Substitutions in a minibinder against a CesT family chaperone

The target was a Lonsdalea protein of the Tir chaperone (CesT) family. Its binding site consisted of an exposed strand edge, a helix beside it and nearby loop residues.

Target sequence: MTESRLIDVENGAAFIAAMNRQQPTRWLAQSGIELRFQFGELDGWALELSIEPGRQYPGLLRQILSRRYDRDAETEGAHIFLRETNVLTIGWLLRQPAVEYPQVVRELFQLAGVECEALERTD

Starting binder, 65 residues: SRRRIRRRFMRSLRRLLRKLGLEERDIEILRETDDSAFFRSNNGYLLFVVLRGGEIDIHPKIPPA

Co-folded model of the target and the binder:
Amino acid sequence: MTESRLIDVENGAAFIAAMNRQQPTRWLAQSGIELRFQFGELDGWALELSIEPGRQYPGLLRQILSRRYDRDAETEGAHIFLRETNVLTIGWLLRQPAVEYPQVVRELFQLAGVECEALERTD
Amino acid sequence: SRRRIRRRFMRSLRRLLRKLGLEERDIEILRETDDSAFFRSNNGYLLFVVLRGGEIDIHPKIPPA
Repeated sequence: MTESRLIDVENGAAFIAAMNRQQPTRWLAQSGIELRFQFGELDGWALELSIEPGRQYPGLLRQILSRRYDRDAETEGAHIFLRETNVLTIGWLLRQPAVEYPQVVRELFQLAGVECEALERTD
Repeated sequence: SRRRIRRRFMRSLRRLLRKLGLEERDIEILRETDDSAFFRSNNGYLLFVVLRGGEIDIHPKIPPA
């Protein structure tokens, strides 16, 4: 059994393009902020935004939870994990094909309180 | 063992509370198991947390209207 390979991409537009191709992908969006898109065991793609400890100011988790409470309907699919390595991750299981990928990515950045670059291609 | 699991969970819960600026005295545990807790904080959080594979999953719950 061969594990899926993650393709590194350089920007948000490329990340969205990979999601549309159903290609596992990784995007280091900013120092200490990484996105991953991988197929999960439960019949869906998992989208994760991870925040390294060095990027985590003392009130960050409180702000993420506050935003999650305030935007409950828009972020219903978002789950928050504190890993043993102290990496803070916001994950979203994308089980339905009708989900708009750019919108979900924007919601993850909004929850994290991190500016999101443009996600559409500029031809 | 259950005692070892409980110790790992409590260590992880304290770490989570520290990140939230809370202490154990600031929460009311509503339900718990060896590896999970459902609790309310004095500043209004309502959370279900569970230890899974070296990480703590945090599930915010919306208080009733």

All structures here were computed rather than measured, and so was every effect on binding, which was judged from the modelled interface.

In the starting model, the binder's fourth strand paired with the target's strand edge. Backbone hydrogen bonds joined binder G54, I56 and I58 to target E84, L82 and I80, respectively, while binder E55 and D57 lay against target F81. The target helix, carrying L61, R62, L65, S66, R68 and Y69, was met by binder L20, Y45, L47, P60 and I62. From the binder's first helix, R15 reached target R83 and N86, and K19 reached target Q56 and L82. Each mutant was made from the working design, meaning the best binder up to that point.

Following I to R at position 56 and D to W at position 57, the target was predicted to be bound worse than by the working design. Binder I56 had rested on target L82, and binder D57 on target F81. The mutant could not be placed reliably, so its contacts were unknown. A charge facing leucine was a plausible cause, though the bulk of tryptophan may also have mattered. Neither substitution was kept.

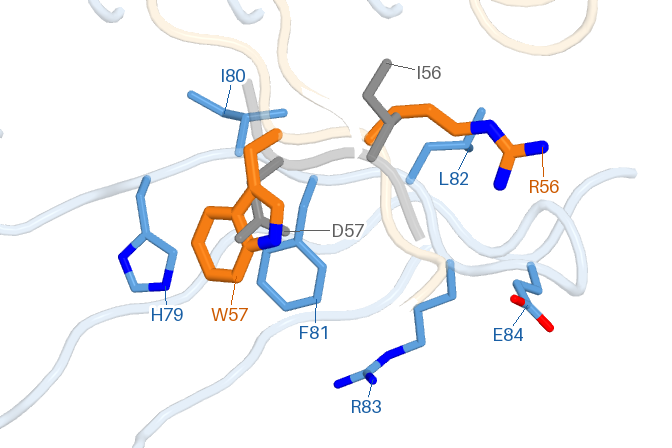
I to R at position 56 and D to W at position 57 near target F81, L82 and R83, with old side chains gray, new ones orange and target residues blue. The close-ups each come from a single predicted structure, whose polar contacts are dashed; a bond that most other predictions lack is treated as absent in the text.

The next mutant combined I to F at position 58 with I to P at position 62, which tended to worsen predicted binding. Binder I58 had touched target I80, and binder I62 had lain against target Y69. No dependable pose emerged. Phenylalanine may have crowded the paired strands, or proline may have bent the end of the binder strand. The pair was dropped.

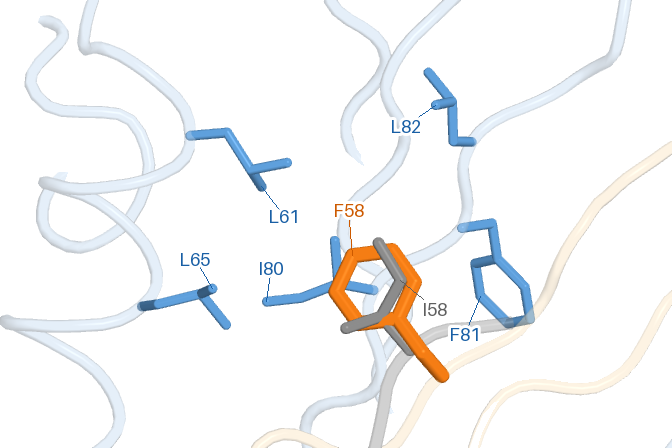
I to F at position 58, with target L61, L65, I80 and L82.

As for R to P at position 15 with I to L at position 58, the binder ended up with far worse predicted binding, and the mutant was set aside. Binder R15 had hydrogen-bonded to target N86 and the backbone of target R83. Proline can make neither bond and tends to break helices, while leucine would present a different shape to target I80. With the new complex uncertain, the loss could not be assigned to either substitution.

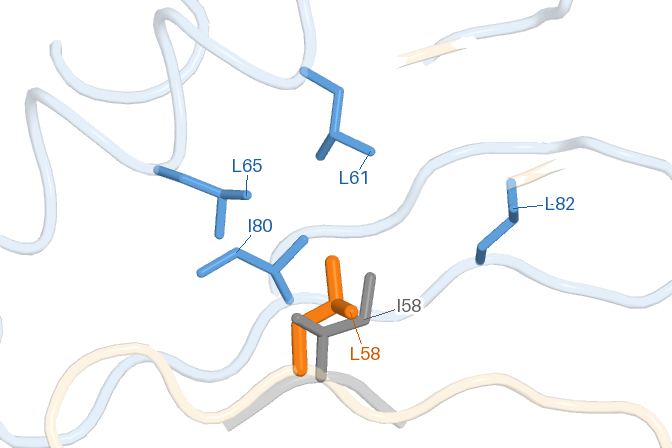
I to L at position 58, among target L61, L65, I80 and L82.

After I to D at position 56 and D to R at position 57, the target was expected to be bound far worse. The old side chains had covered target L82 and F81, and the model found no convincing arrangement for the new ones. Burying a carboxylate against leucine is generally costly, and arginine also reversed the charge next door, so either could have contributed. The working design stayed as it was.

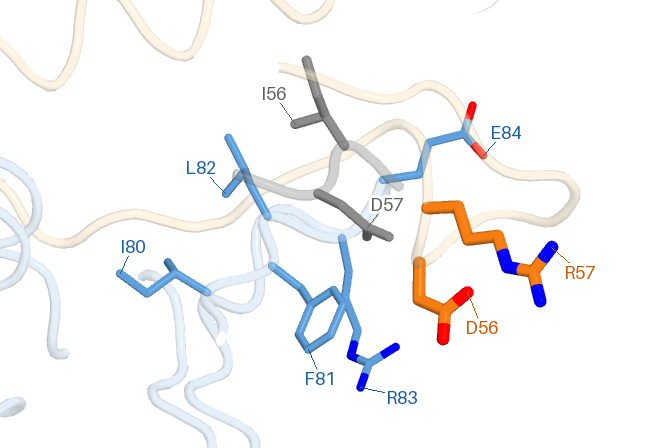
I to D at position 56 and D to R at position 57, laid onto the earlier pose beside target F81, L82 and R83.

Another mutant carried K to E at position 19 and I to Q at position 58, which greatly worsened computed binding. Binder K19 had hydrogen-bonded to target Q56 and leaned on target L82. Glutamate is shorter and oppositely charged, and glutamine put a polar amide where binder I58 had met target I80. Both were plausible liabilities, but no trustworthy pose was available to check them. Both substitutions were discarded.

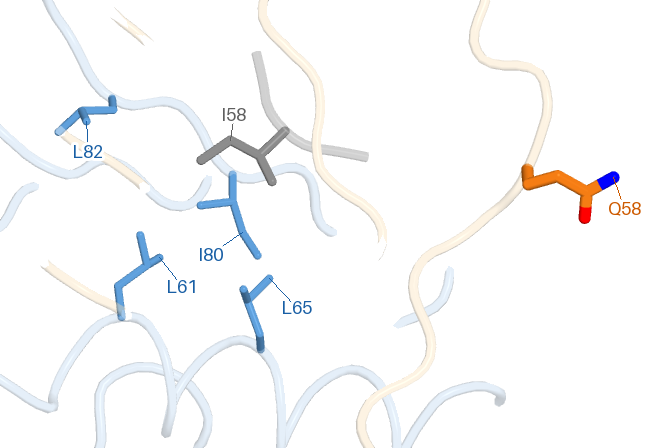
I to Q at position 58, laid onto the earlier pose with target L61, L65, I80 and L82.

With L to F at position 47 and I to L at position 58, the binder came out binding worse in the prediction. Binder L47 had contacted target L65, and binder I58 target I80; where their replacements sat was unresolved. Since both remained hydrophobic, the result suggested that size or shape mattered too, whether at the interface or within the binder's fold. The mutant was not retained.

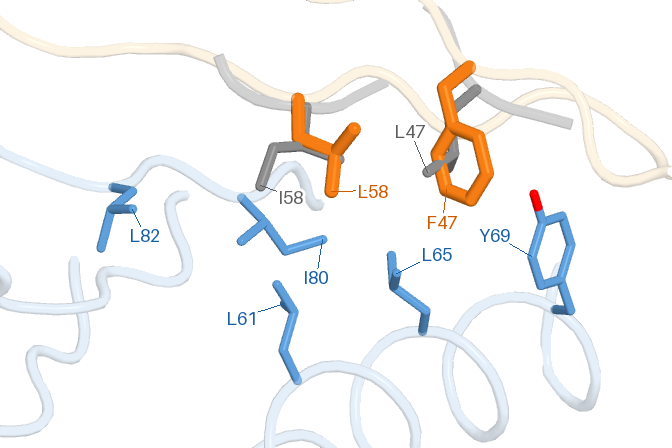
L to F at position 47 and I to L at position 58, near target L65, Y69 and I80.

Following D to M at position 57, the target was predicted to be bound about as well as by the working design. Methionine lay against target F81 just as aspartate had, so the negative charge seemed dispensable. This tolerance hinted that position 56 had been the problem in the earlier pairs, although tryptophan and arginine were not tested alone at position 57. Binder D57 stayed.

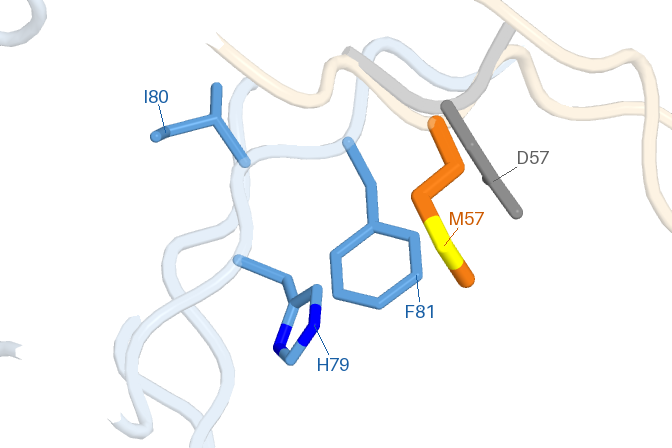
D to M at position 57, beside target H79, I80 and F81.

Next came Y to F at position 45, which tended to improve predicted binding. On the binder's third strand, Y45 had rested against target R62. Phenylalanine kept that contact and also reached target L65 and Y69, while a hydrogen bond from the backbone of binder L20 to target R62 was lost. Removing the hydroxyl probably let the ring settle more easily on the nonpolar face of the helix. This mutant became the working design.

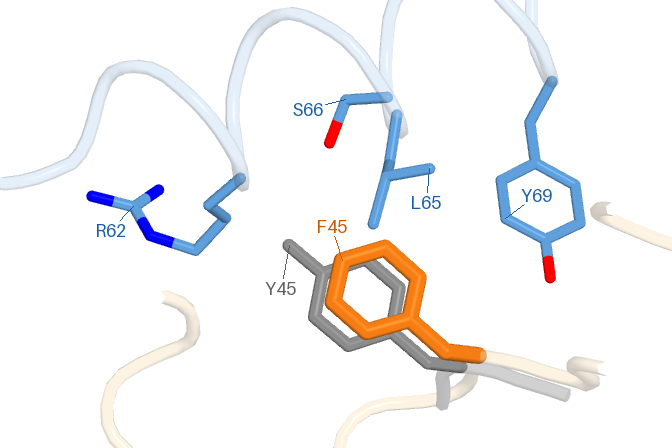
Y to F at position 45, with target R62, L65, S66 and Y69.

As for I to V at both positions 56 and 58, the binder ended up with about the same modelled binding as before. The backbone hydrogen bonds to target L82 and I80 survived. Binder V58 still packed against target I80, though binder V56 no longer did so against target L82. Valine shares isoleucine's nonpolar, beta-branched character and suits strands, which may explain the tolerance. The isoleucines were retained.

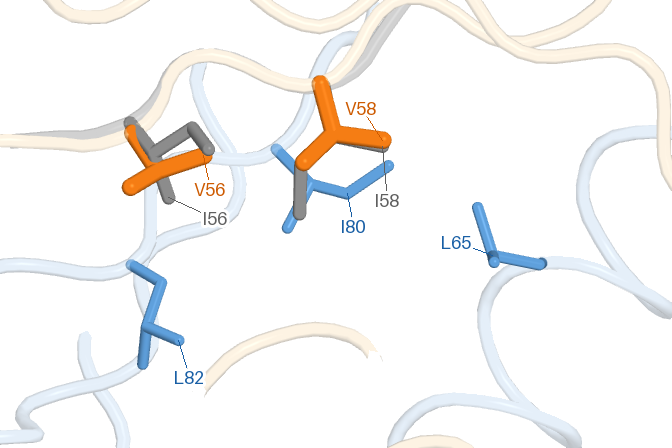
I to V at positions 56 and 58, near target L65, I80 and L82.

After I to R at position 56 alone, the target was predicted to be bound far worse than by the working design. Isoleucine had met target L82 through both backbone and side chain, whereas the arginine mutant had no reliable placement and was rejected. Set beside the valine result, this suggested that the position could spare a little packing but could not house a long, charged side chain.

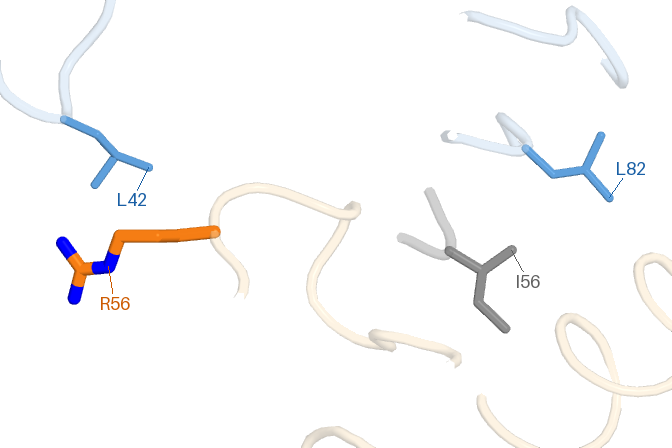
I to R at position 56, laid onto the earlier pose near target L42 and L82.

The following mutant had I to Y at position 58, which sharply worsened computed binding. Binder I58 had hydrogen-bonded through its backbone to target I80 and packed against it; with tyrosine, the model could not settle on a complex. A large ring with a polar tip probably did not fit between the target's strand and helix, in keeping with the earlier mutant containing phenylalanine here. Isoleucine stayed.

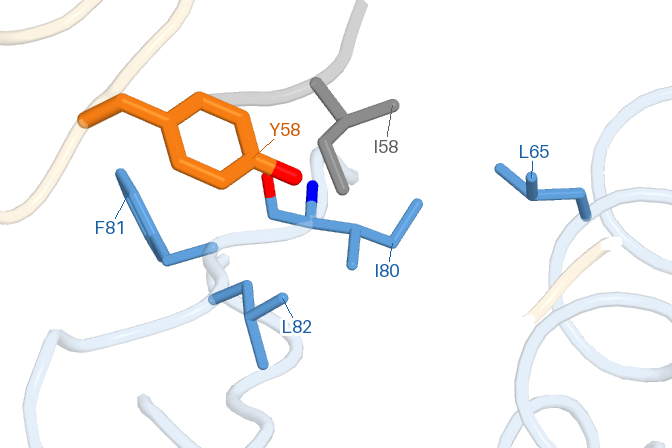
I to Y at position 58, laid onto the earlier pose with target L65, I80, F81 and L82.

With R to W at position 15 and K to Y at position 61, the binder was left with worse predicted binding. In the working design, binder R15 lay on target L82 and hydrogen-bonded to the backbone of target R83. Tryptophan touched target L82 and N86 but lacked that bond. Binder position 61 only grazed target Y69 before and after, so the lost bond seemed the likelier cause, though it was not isolated. Neither substitution was carried forward.

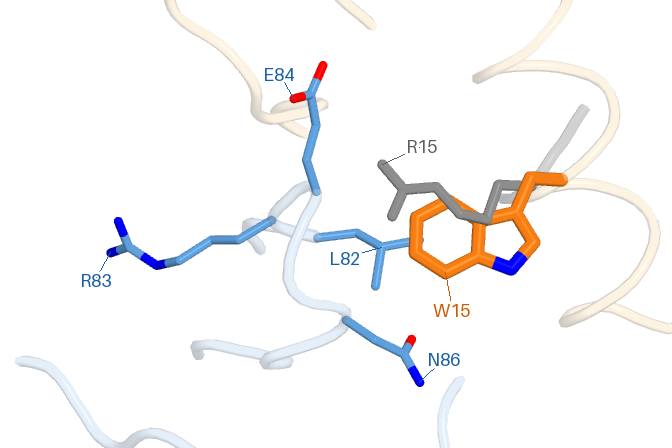
R to W at position 15, with target L82, R83, E84 and N86.

Following P to V at position 63, the target was expected to be bound far better than by the working design. In the loop after the binder's fourth strand, proline had touched only target Y69. Valine spread its contact over target L65, S66 and Y69. Elsewhere, binder L47 lost its packing against target L65, and binder I58 its packing against target I80, suggesting that the interface had shifted. A compact nonpolar side chain on a less constrained backbone probably fitted the helix more closely. This mutant became the working design.

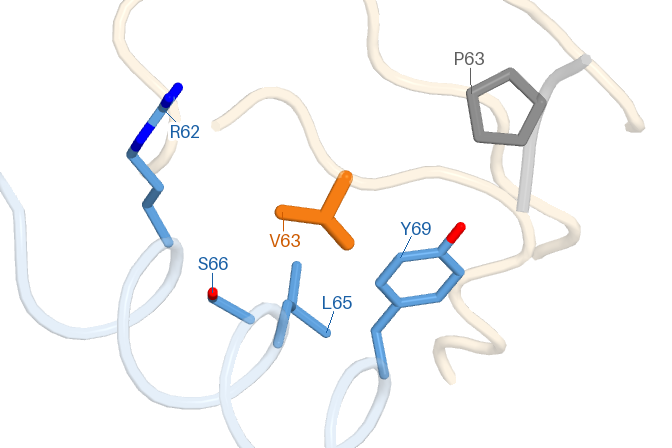
P to V at position 63, with the old binder laid onto the new pose beside target L65, S66 and Y69.

Then came V to Y at position 63, which made modelled binding far worse. Valine's contacts with target L65, S66 and Y69 disappeared, and tyrosine made no consistent contact in their place. The ring was presumably too large for the spot that valine had occupied. Binder V63 was kept.

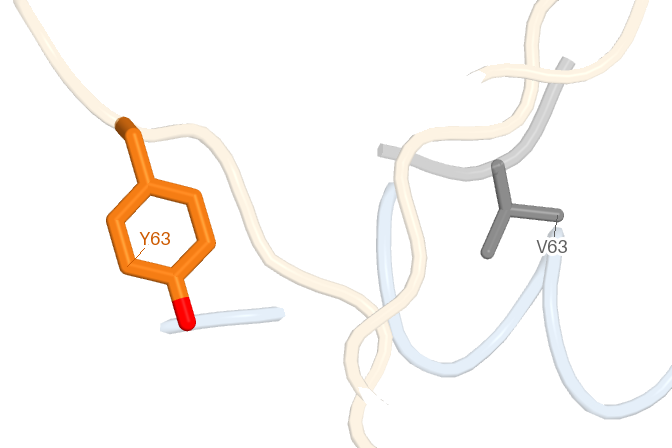
V to Y at position 63, with the old binder laid onto the new pose and no target residue near enough to be drawn.

As for G to D at position 54 with I to G at position 62, the binder ended up binding better in the prediction. In the loop before the fourth strand, binder D54 kept glycine's backbone hydrogen bond to target E84 and added packing against that residue, despite their like charges. Binder position 62 by now only brushed target Y69, as either isoleucine or glycine, but binder P60 gained contact with that ring. The added packing at position 54 or greater flexibility at position 62 could have helped. Both substitutions entered the working design.

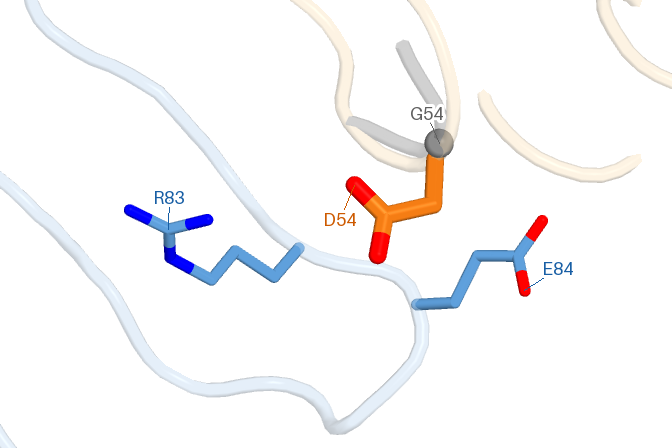
G to D at position 54, beside target R83 and E84.

Following E to R at position 55, the target was predicted to be bound about as well as before. Both side chains lay against target F81 and R83, but the salt bridge to target R83 gave way to neighbouring positive charges. Binder R15 meanwhile gained a hydrogen bond to target N86. The contacts did not clearly explain the tolerance; the new bond may have compensated, or the salt bridge may have been worth little. Binder E55 stayed.

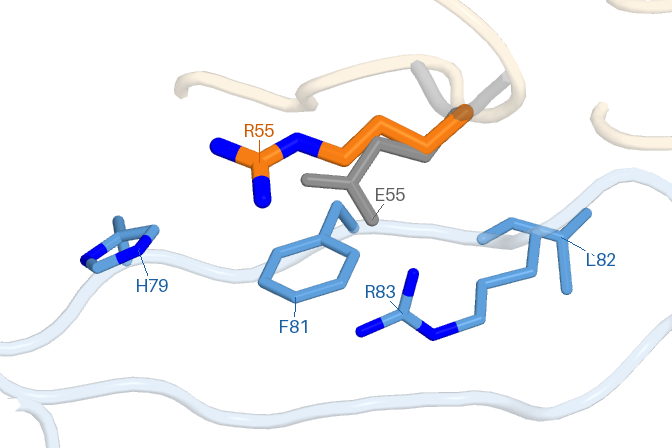
E to R at position 55, with target H79, F81, L82 and R83.

The best design overall carried Y to F at position 45, G to D at position 54, I to G at position 62 and P to V at position 63. Its predicted binding was far better than that of the start, and its interface was modelled with confidence.

Final sequence: SRRRIRRRFMRSLRRLLRKLGLEERDIEILRETDDSAFFRSNNGFLLFVVLRGDEIDIHPKGVPA

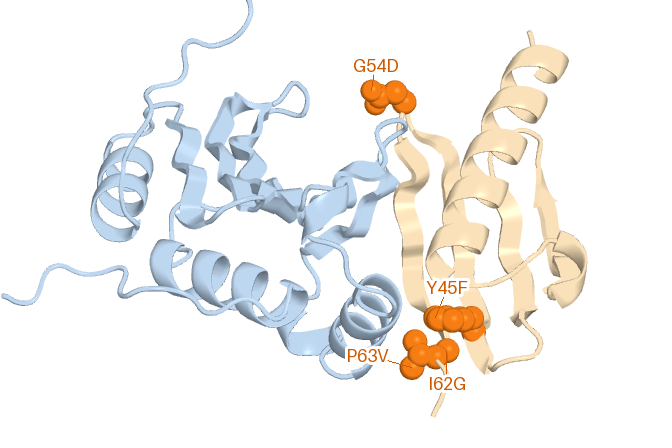
The whole final complex, with the target pale blue, the binder pale orange and side chains that differ from the start as orange spheres.

Taken together, the predictions favored a binder strand paired with the target's strand edge, with backbone hydrogen bonds from binder positions 54, 56 and 58 to target E84, L82 and I80. Positions 56 and 58 did best with nonpolar, beta-branched side chains, isoleucine or valine. In the final model, binder I56 covered target L82, and binder I58 met target L61 and L65. The intervening binder positions, over target F81, were more forgiving, accepting arginine at 55 and methionine at 57.

Along the target helix, the predictions favored nonpolar side chains of suitable size: above all valine at binder position 63, against target L65, S66 and Y69, and also phenylalanine at binder position 45, against target R62. Binder D54 and G62 were favored as a pair. Binder R15 and K19 remained against target L82, having been replaced only in double mutants that fared worse. Binder L20 on target L61, binder P60 on target L65, R68 and Y69, and a salt bridge from binder R8 to target E84 completed the interface but were never varied. The predictions argued most directly against arginine at binder position 56 and tyrosine at 58 or 63. Less certainly, because the evidence came from paired substitutions, they also disfavored aspartate at 56, leucine, phenylalanine or glutamine at 58, and proline within the binder's first helix.